# Mutating a nanobody against an ArnR1-like winged helix domain

The target is an ArnR1-like winged helix-turn-helix domain-containing protein from the TACK group.

Target sequence: MSVLMDAHLRILRRLERAGPEGVVASELIPDRVAREFVLKYLASKGLIVRRRKFRGERVFITTKGLVLLRDYGDGVT

Starting nanobody, numbered sequentially rather than by an antibody scheme: QVQLVESGGGLVQAGGSLRLSCAASGFLSDDTVMAWYRQAPGKEREWVAAIWLRTSIPRYADSVKGRFTISRDNAKNTVYLQMNSLKPEDTAVYYCNVRDADSASDDDDYWGQGTQVTVSA

Every structure and binding outcome here comes from computational prediction, not from measurement.

## 1. Proline in place of Ala104

With proline in place of the binder's Ala104, predicted binding weakens. Ala104 sits in the CDR3 loop and only grazes the target strand carrying Val49, Arg50 and Arg51. The variant has no reliable placement on the target. Proline restricts the backbone, so it may disturb the neighboring binder residues Ser103 and Ser105, which make backbone hydrogen bonds with that Arg51.

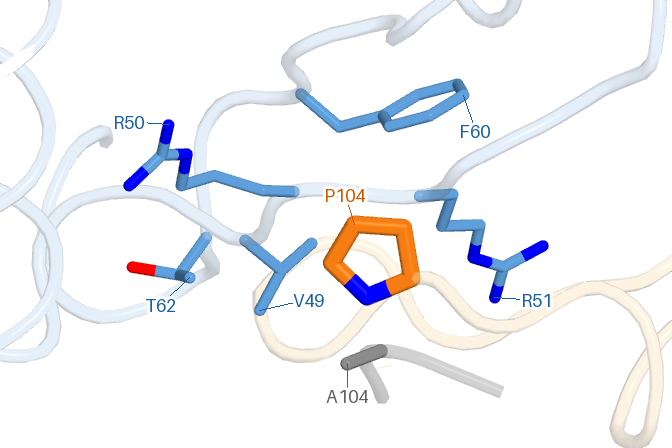
Proline in place of Ala104, overlaid on the earlier pose near target Val49, Arg50 and Arg51, with the old side chain gray, the new one orange and target residues blue. Throughout, dashed lines are the polar contacts of just the one model drawn; the text counts only contacts that most of the models share.

## 2. Lysine in place of Arg99

The binder with lysine in place of Arg99 is predicted to underperform the running best by a wide margin. This CDR3 arginine lies against the target's Arg51 and Phe60, despite sharing a positive charge with the former. With lysine, the prediction settles on no clear pose. The charge is unchanged, so the loss may reflect arginine's flat guanidinium group, which stacks well against aromatic rings and even other arginines.

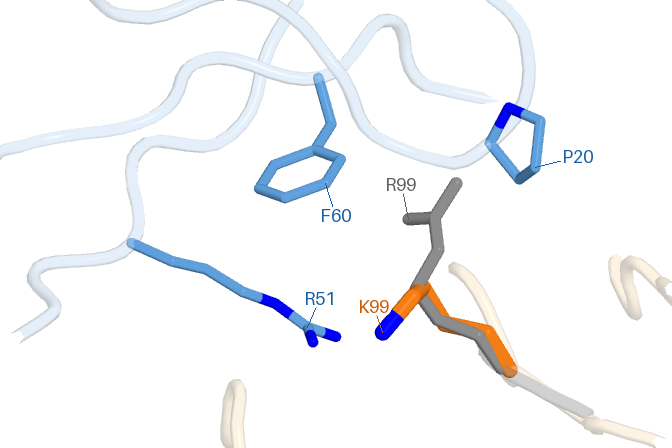
Lysine in place of Arg99, overlaid on the earlier pose near target Pro20, Arg51 and Phe60.

## 3. Aspartate in place of Ala101 and Ala104

Aspartate in place of both Ala101 and Ala104 appears highly detrimental to predicted binding. Ala101 lightly brushes the target's Val49 and Ile61 to Thr63, while Ala104 skims Val49 to Arg51. No dependable pose emerges for the variant. Extra negative charge could strain a loop already rich in aspartate, but the two effects cannot be separated.

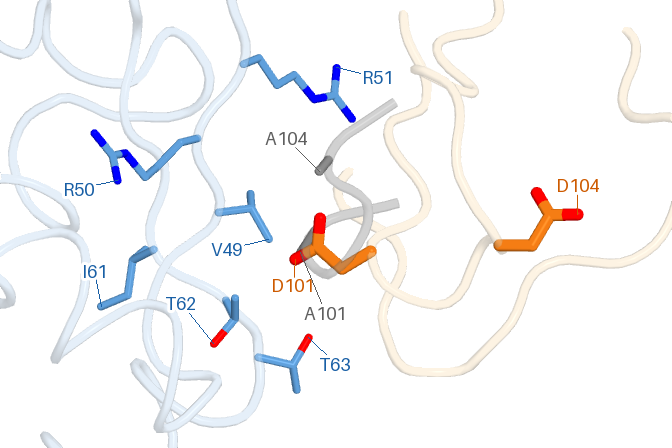
Aspartate in place of Ala101 and Ala104, overlaid on the earlier pose near target Val49 to Arg51 and Ile61 to Thr63.

## 4. Tyrosine in place of Ala104

Following the introduction of tyrosine in place of Ala104, predicted binding is enhanced. Where alanine hardly reaches the target, tyrosine rests against Phe60 and hydrogen bonds to the backbone of Ile61. A large ring with a polar tip plausibly suits this mix of greasy side chains and exposed backbone.

The binder's Arg99 also moves from the target's Arg51 toward Lys53 and gains a hydrogen bond to the Pro20 backbone, while the binder's Ala35 loses touch with that proline. Tyr104 is carried forward.

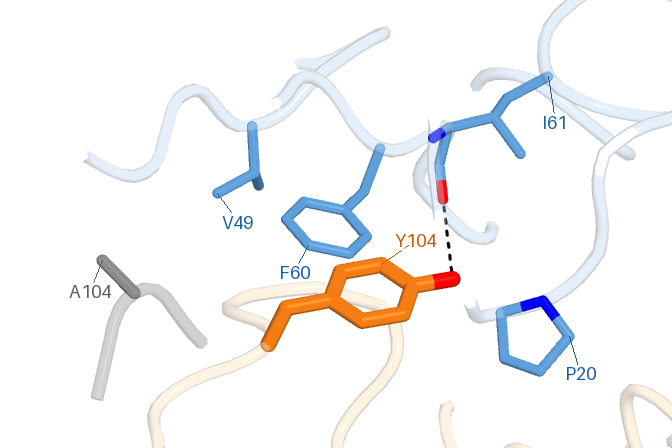
Tyrosine in place of Ala104 near target Val49, Phe60 and Ile61, with the old binder overlaid on the new pose.

## 5. Leucine in place of Asp102, proline in place of Tyr104

Leucine in place of Asp102 with proline in place of Tyr104 produces much looser predicted binding than the running best. Asp102 hydrogen bonds to the backbone of the target's Thr63, and Tyr104 engages Phe60 and Ile61. Neither replacement has a polar side chain, and the variant cannot be placed with confidence. Proline at 104 was already unfavorable alone, so this says little about the leucine.

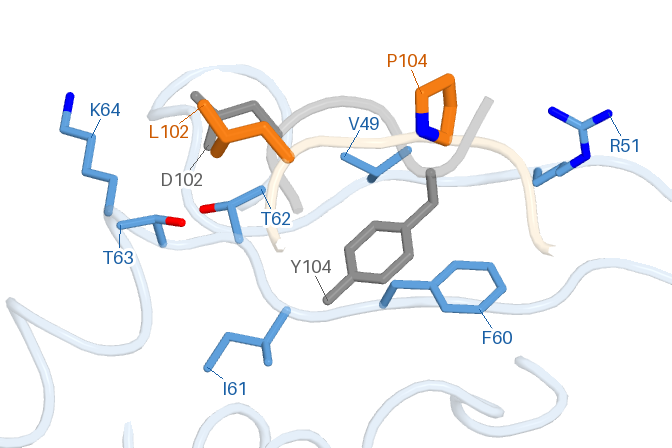
Leucine in place of Asp102 and proline in place of Tyr104, near target Phe60, Ile61 and Thr63.

## 6. Threonine in place of Arg99, arginine in place of Ser105

With threonine in place of Arg99 and arginine in place of Ser105, predicted binding weakens sharply. In the running best, Arg99 hydrogen bonds to the target's Pro20 backbone and Ser105 just brushes Arg51. The variant's pose is uncertain. Threonine is probably too short to stand in for arginine, and the new Arg105 brings positive charge toward a positive strand. Either could be responsible.

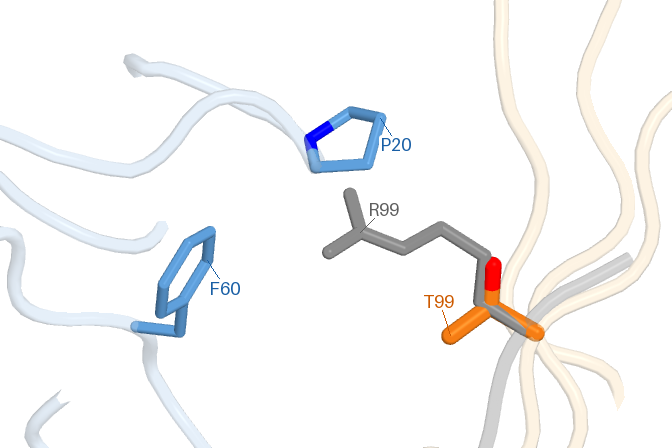
Threonine in place of Arg99, overlaid on the earlier pose near target Pro20 and Phe60.

## 7. Serine in place of Tyr104

The binder with serine in place of Tyr104 is expected to underperform the running best. Serine only skims the target's Arg50 and Arg51, giving up the Phe60 contact and the hydrogen bond to Ile61. The binder's Tyr37 and Ile57 pick up contacts with the target's Pro20 and Leu66, respectively, but evidently do not compensate. A hydroxyl seems insufficient without the ring's bulk and reach.

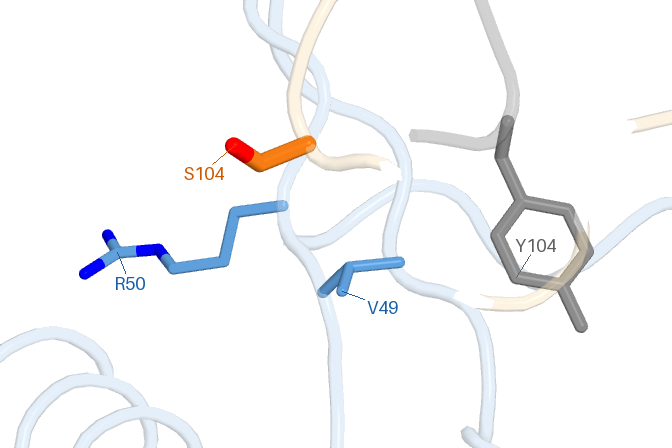
Serine in place of Tyr104 near target Val49 and Arg50, with the old binder overlaid on the new pose.

## 8. Proline in place of Ile57, valine in place of Tyr104

Proline in place of Ile57 together with valine in place of Tyr104 appears detrimental to predicted binding. Ile57, in CDR2, has only a glancing contact with the target's Glu16, whereas Tyr104 works against Phe60 and Ile61. No convincing pose results. Valine lacks tyrosine's length and hydroxyl, and proline may distort CDR2, so the cause stays open.

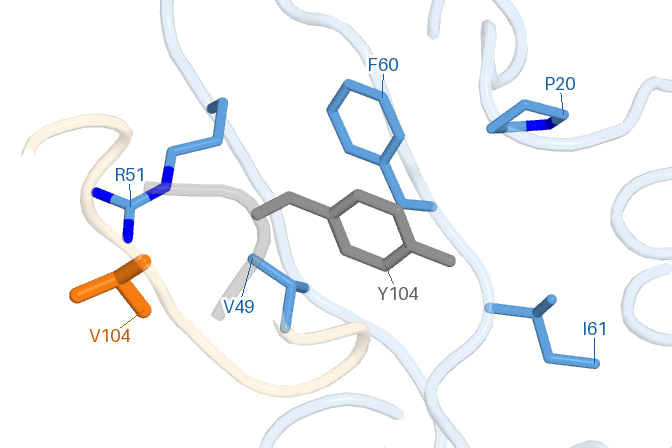
Valine in place of Tyr104, overlaid on the earlier pose near target Val49, Phe60 and Ile61.

## 9. Leucine in place of Thr55, glutamate in place of Ala101

Following the introduction of leucine in place of Thr55 and glutamate in place of Ala101, predicted binding is enhanced. Position 55 in CDR2 trades contact with the target's Leu66 for Thr63. Glu101 goes well beyond alanine's faint touch, lying along the target's Thr62 and hydrogen bonding to both the backbone and side chain of Thr63. That threonine begins a helix, where free backbone NH groups typically welcome a carboxylate.

The pose shifts too: the binder's Ala35 and Tyr37 meet the target's Pro20, and Ile57 meets Leu66, while Tyr37 loses a hydrogen bond to Glu21. Neither mutation can be credited alone, and both are carried forward.

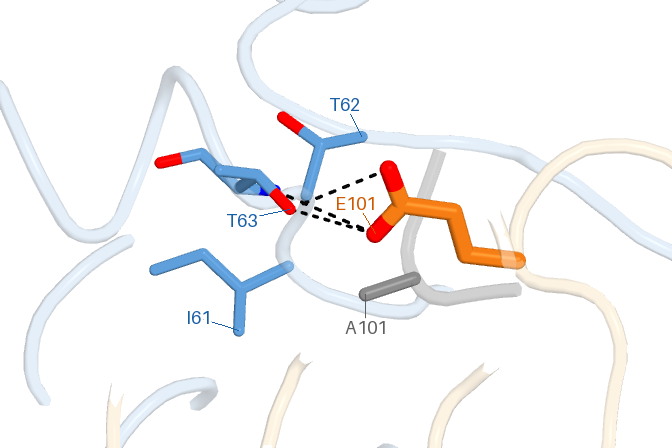
Glutamate in place of Ala101, near target Ile61, Thr62 and Thr63.

## 10. Glycine in place of Glu101

Glycine in place of Glu101 produces far looser predicted binding than the running best. The hydrogen bonds to the target's Thr63 vanish, leaving slight contact with Ile61 to Thr63, and the binder's Ala35, Tyr37 and Ile57 lose the packing they just gained. Leu55 is still present, so glutamate evidently matters in this design, though glycine's flexibility may add to the damage.

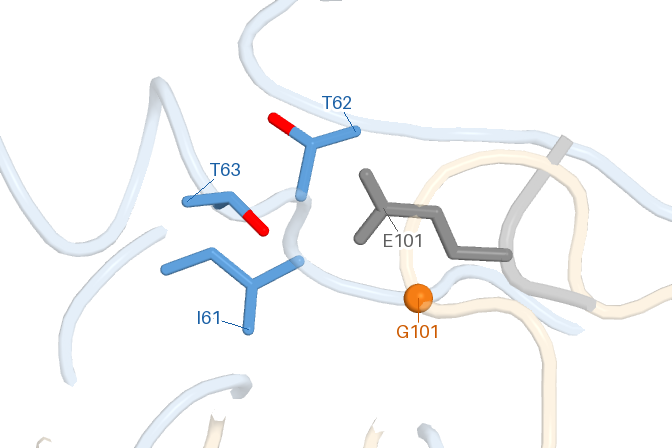
Glycine in place of Glu101, near target Ile61, Thr62 and Thr63.

## 11. Valine in place of Ile57

With valine in place of Ile57, predicted binding weakens. Both side chains rest on the target's Leu66, so the contacts offer no clear explanation. Valine is one carbon smaller and may cover this hydrophobic helix residue less fully.

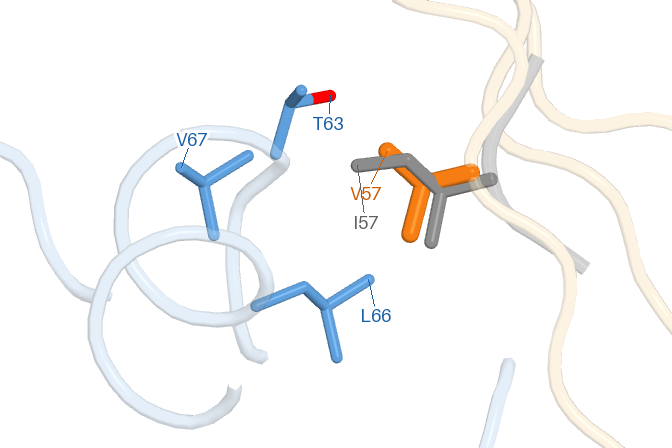
Valine in place of Ile57, near target Thr63, Leu66 and Val67.

## 12. Tyrosine in place of Glu101

The binder with tyrosine in place of Glu101 is predicted to underperform the running best. Tyrosine leaves the target's Thr62 and Thr63 to lie against Phe60, hydrogen bonding to the Pro20 backbone and, through its own backbone, to Arg51. These new contacts may be why it costs less than glycine, but they apparently do not replace a carboxylate at the start of the helix.

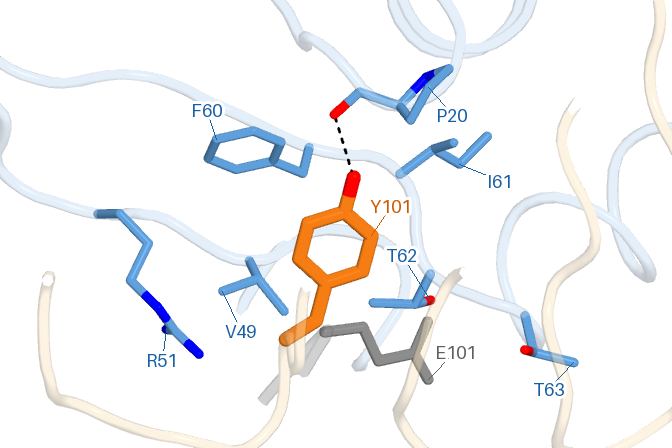
Tyrosine in place of Glu101, near target Pro20, Arg51, Phe60 and Thr63.

## 13. Tyrosine in place of Ile57

Tyrosine in place of Ile57 appears strongly detrimental to predicted binding. The ring keeps the contact with the target's Leu66, and the binder's Arg54 and Leu55 even gain contacts with Thr63 and Val67, respectively. The contacts therefore do not explain the drop. A broad, rigid ring may simply fit this helix surface worse than an aliphatic side chain.

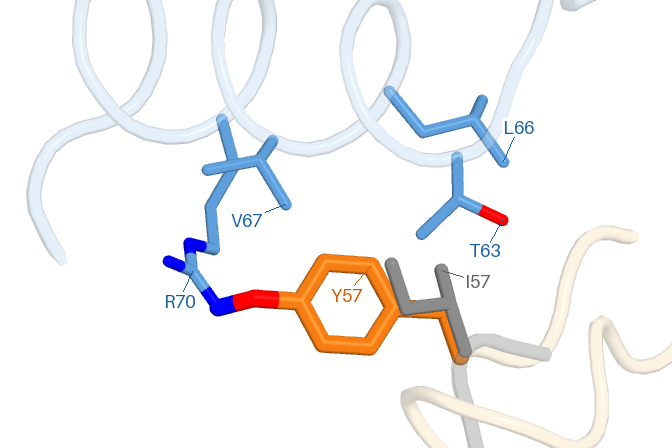
Tyrosine in place of Ile57, near target Leu66, Val67 and Arg70.

## 14. Glycine in place of Ala35, glutamine in place of Ser105

Following the introduction of glycine in place of Ala35 and glutamine in place of Ser105, predicted binding is reduced. Ala35, in CDR1, presses its methyl group against the target's Pro20, whereas glycine holds no lasting contact. Position 105 stays peripheral, brushing the target's Arg52 and Lys53 as serine and only Lys53 as glutamine.

The binder's Trp52 and Arg99 move onto Pro20, but Tyr37, Trp47 and Trp52 each lose a contact along that target loop. A poorer fit around the proline is plausible, though neither mutation is tested alone.

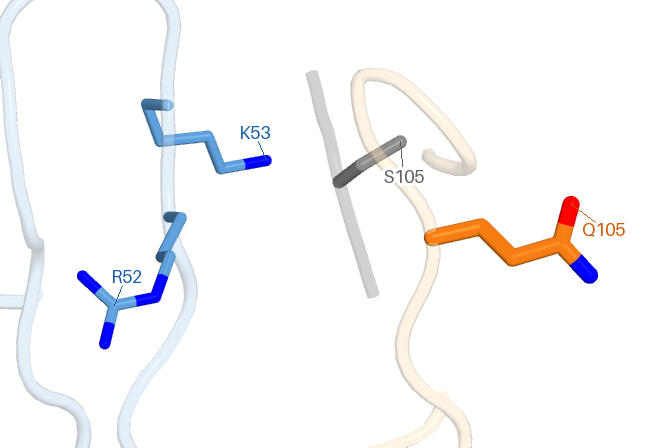
Glutamine in place of Ser105, near target Arg52 and Lys53.

## 15. Asparagine in place of Arg59

Asparagine in place of Arg59 produces looser predicted binding than the running best. This CDR2 arginine lies against the target's Glu16 and forms a salt bridge with it. The shorter, neutral asparagine manages only a hydrogen bond to the Glu16 backbone, and the binder's Ala35 loses its Pro20 contact. The missing charge pair is a likely cause.

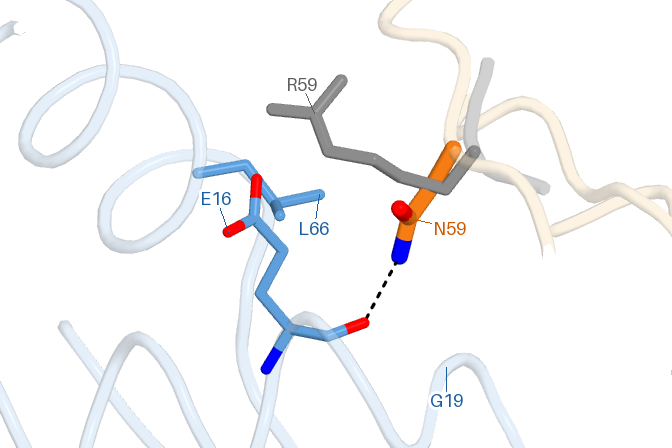
Asparagine in place of Arg59, near target Glu16, Gly19 and Leu66.

## 16. Leucine in place of Ile57

With leucine in place of Ile57, predicted binding holds roughly steady. Leucine keeps the contact with the target's Leu66, and the binder's Glu101 adds some packing against Thr63. Alongside valine and tyrosine, this suggests that the position prefers an aliphatic side chain of isoleucine's size, however it branches. The running best keeps Ile57.

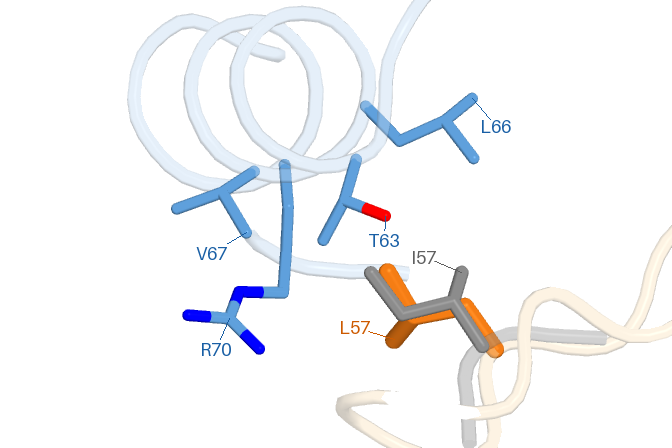
Leucine in place of Ile57, near target Thr63, Leu66 and Val67.

## 17. Methionine in place of Trp52

The binder with methionine in place of Trp52 is predicted to fall far short of the running best. This CDR2 tryptophan spans the target's Gly19 and Leu66, linking a loop to a helix. With methionine, no trustworthy pose is found. Glycine leaves the backbone exposed, and a wide, flat ring probably covers it better than a slim, flexible chain.

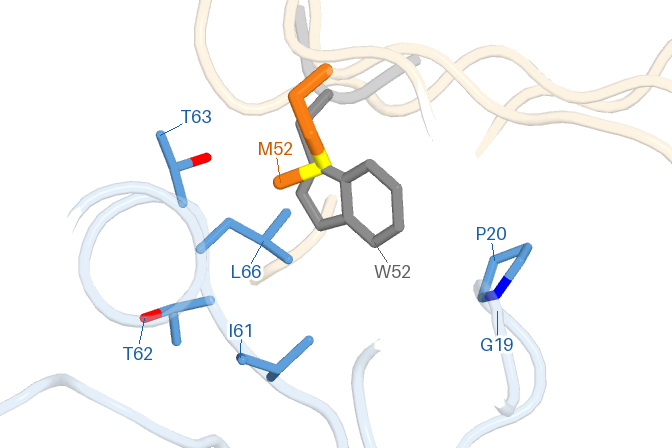
Methionine in place of Trp52, near target Gly19, Pro20 and Leu66.

## 18. Leucine in place of Asp102

Leucine in place of Asp102 appears beneficial to predicted binding. By now Asp102 has lost its hydrogen bond to the target's Thr63 and only grazes Val49 and Arg51. Leucine is similarly loose against Val49 and Thr62, so its own contacts explain little.

The gain may be indirect. The binder's Glu101 settles against Thr63, while Ser105 gains a backbone hydrogen bond and Asp106 a salt bridge, both with the target's Arg51. Dropping an underused charge could help the acidic loop arrange itself. Unlike in step 5, this leucine has Tyr104 and Glu101 nearby, and it is carried forward.

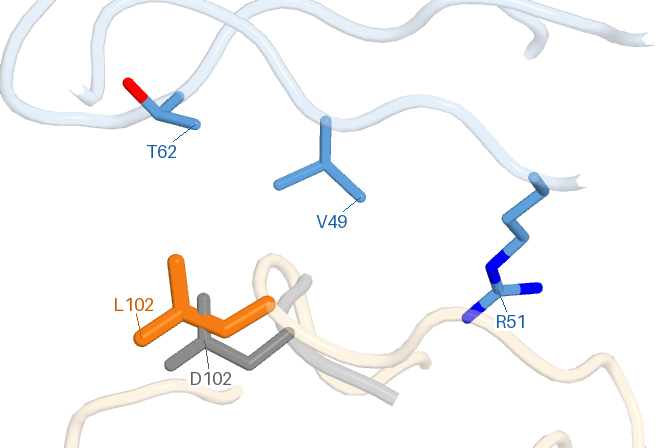
Leucine in place of Asp102, near target Val49, Arg51 and Thr62.

## The resulting design

The best design overall carries Leu55, Glu101, Leu102 and Tyr104. It is predicted to bind far better than the starting nanobody, with a confidently modelled interface.

Final sequence: QVQLVESGGGLVQAGGSLRLSCAASGFLSDDTVMAWYRQAPGKEREWVAAIWLRLSIPRYADSVKGRFTISRDNAKNTVYLQMNSLKPEDTAVYYCNVRDELSYSDDDDYWGQGTQVTVSA

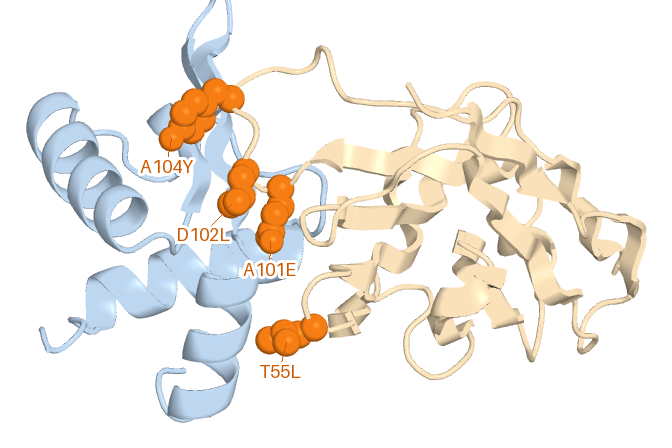
The whole final complex, with the target pale blue, the binder pale orange and side chains that differ from the start as orange spheres.

## What this target wants from a binder

The predictions favor a hydrophobic cradle for the target's Ala18 to Glu21 stretch, built from the binder's Ala35, Tyr37, Trp47, Ala50 and Trp52. The ring of Trp52 also reaches the target's Leu66, which is best partnered by isoleucine or leucine at binder position 57. A long, positive side chain at 59 pairs with the target's Glu16.

In CDR3, they favor glutamate at 101 to hydrogen bond with the target's Thr63, and arginine at 99 against Arg51 and Phe60. Tyrosine is the best residue tried at 104, where it ends up against the target's Val49. The target's basic Arg51 and Lys53 are met by backbone hydrogen bonds to the former and by salt bridges from the binder's Asp106 and Asp109. Acid is not needed everywhere, since leucine is preferred at 102 in the final setting.

They disfavor proline or serine at 104, glycine or tyrosine at 101, valine or tyrosine at 57, and asparagine at 59. Even seemingly mild swaps, lysine for Arg99 and methionine for Trp52, carry large predicted costs.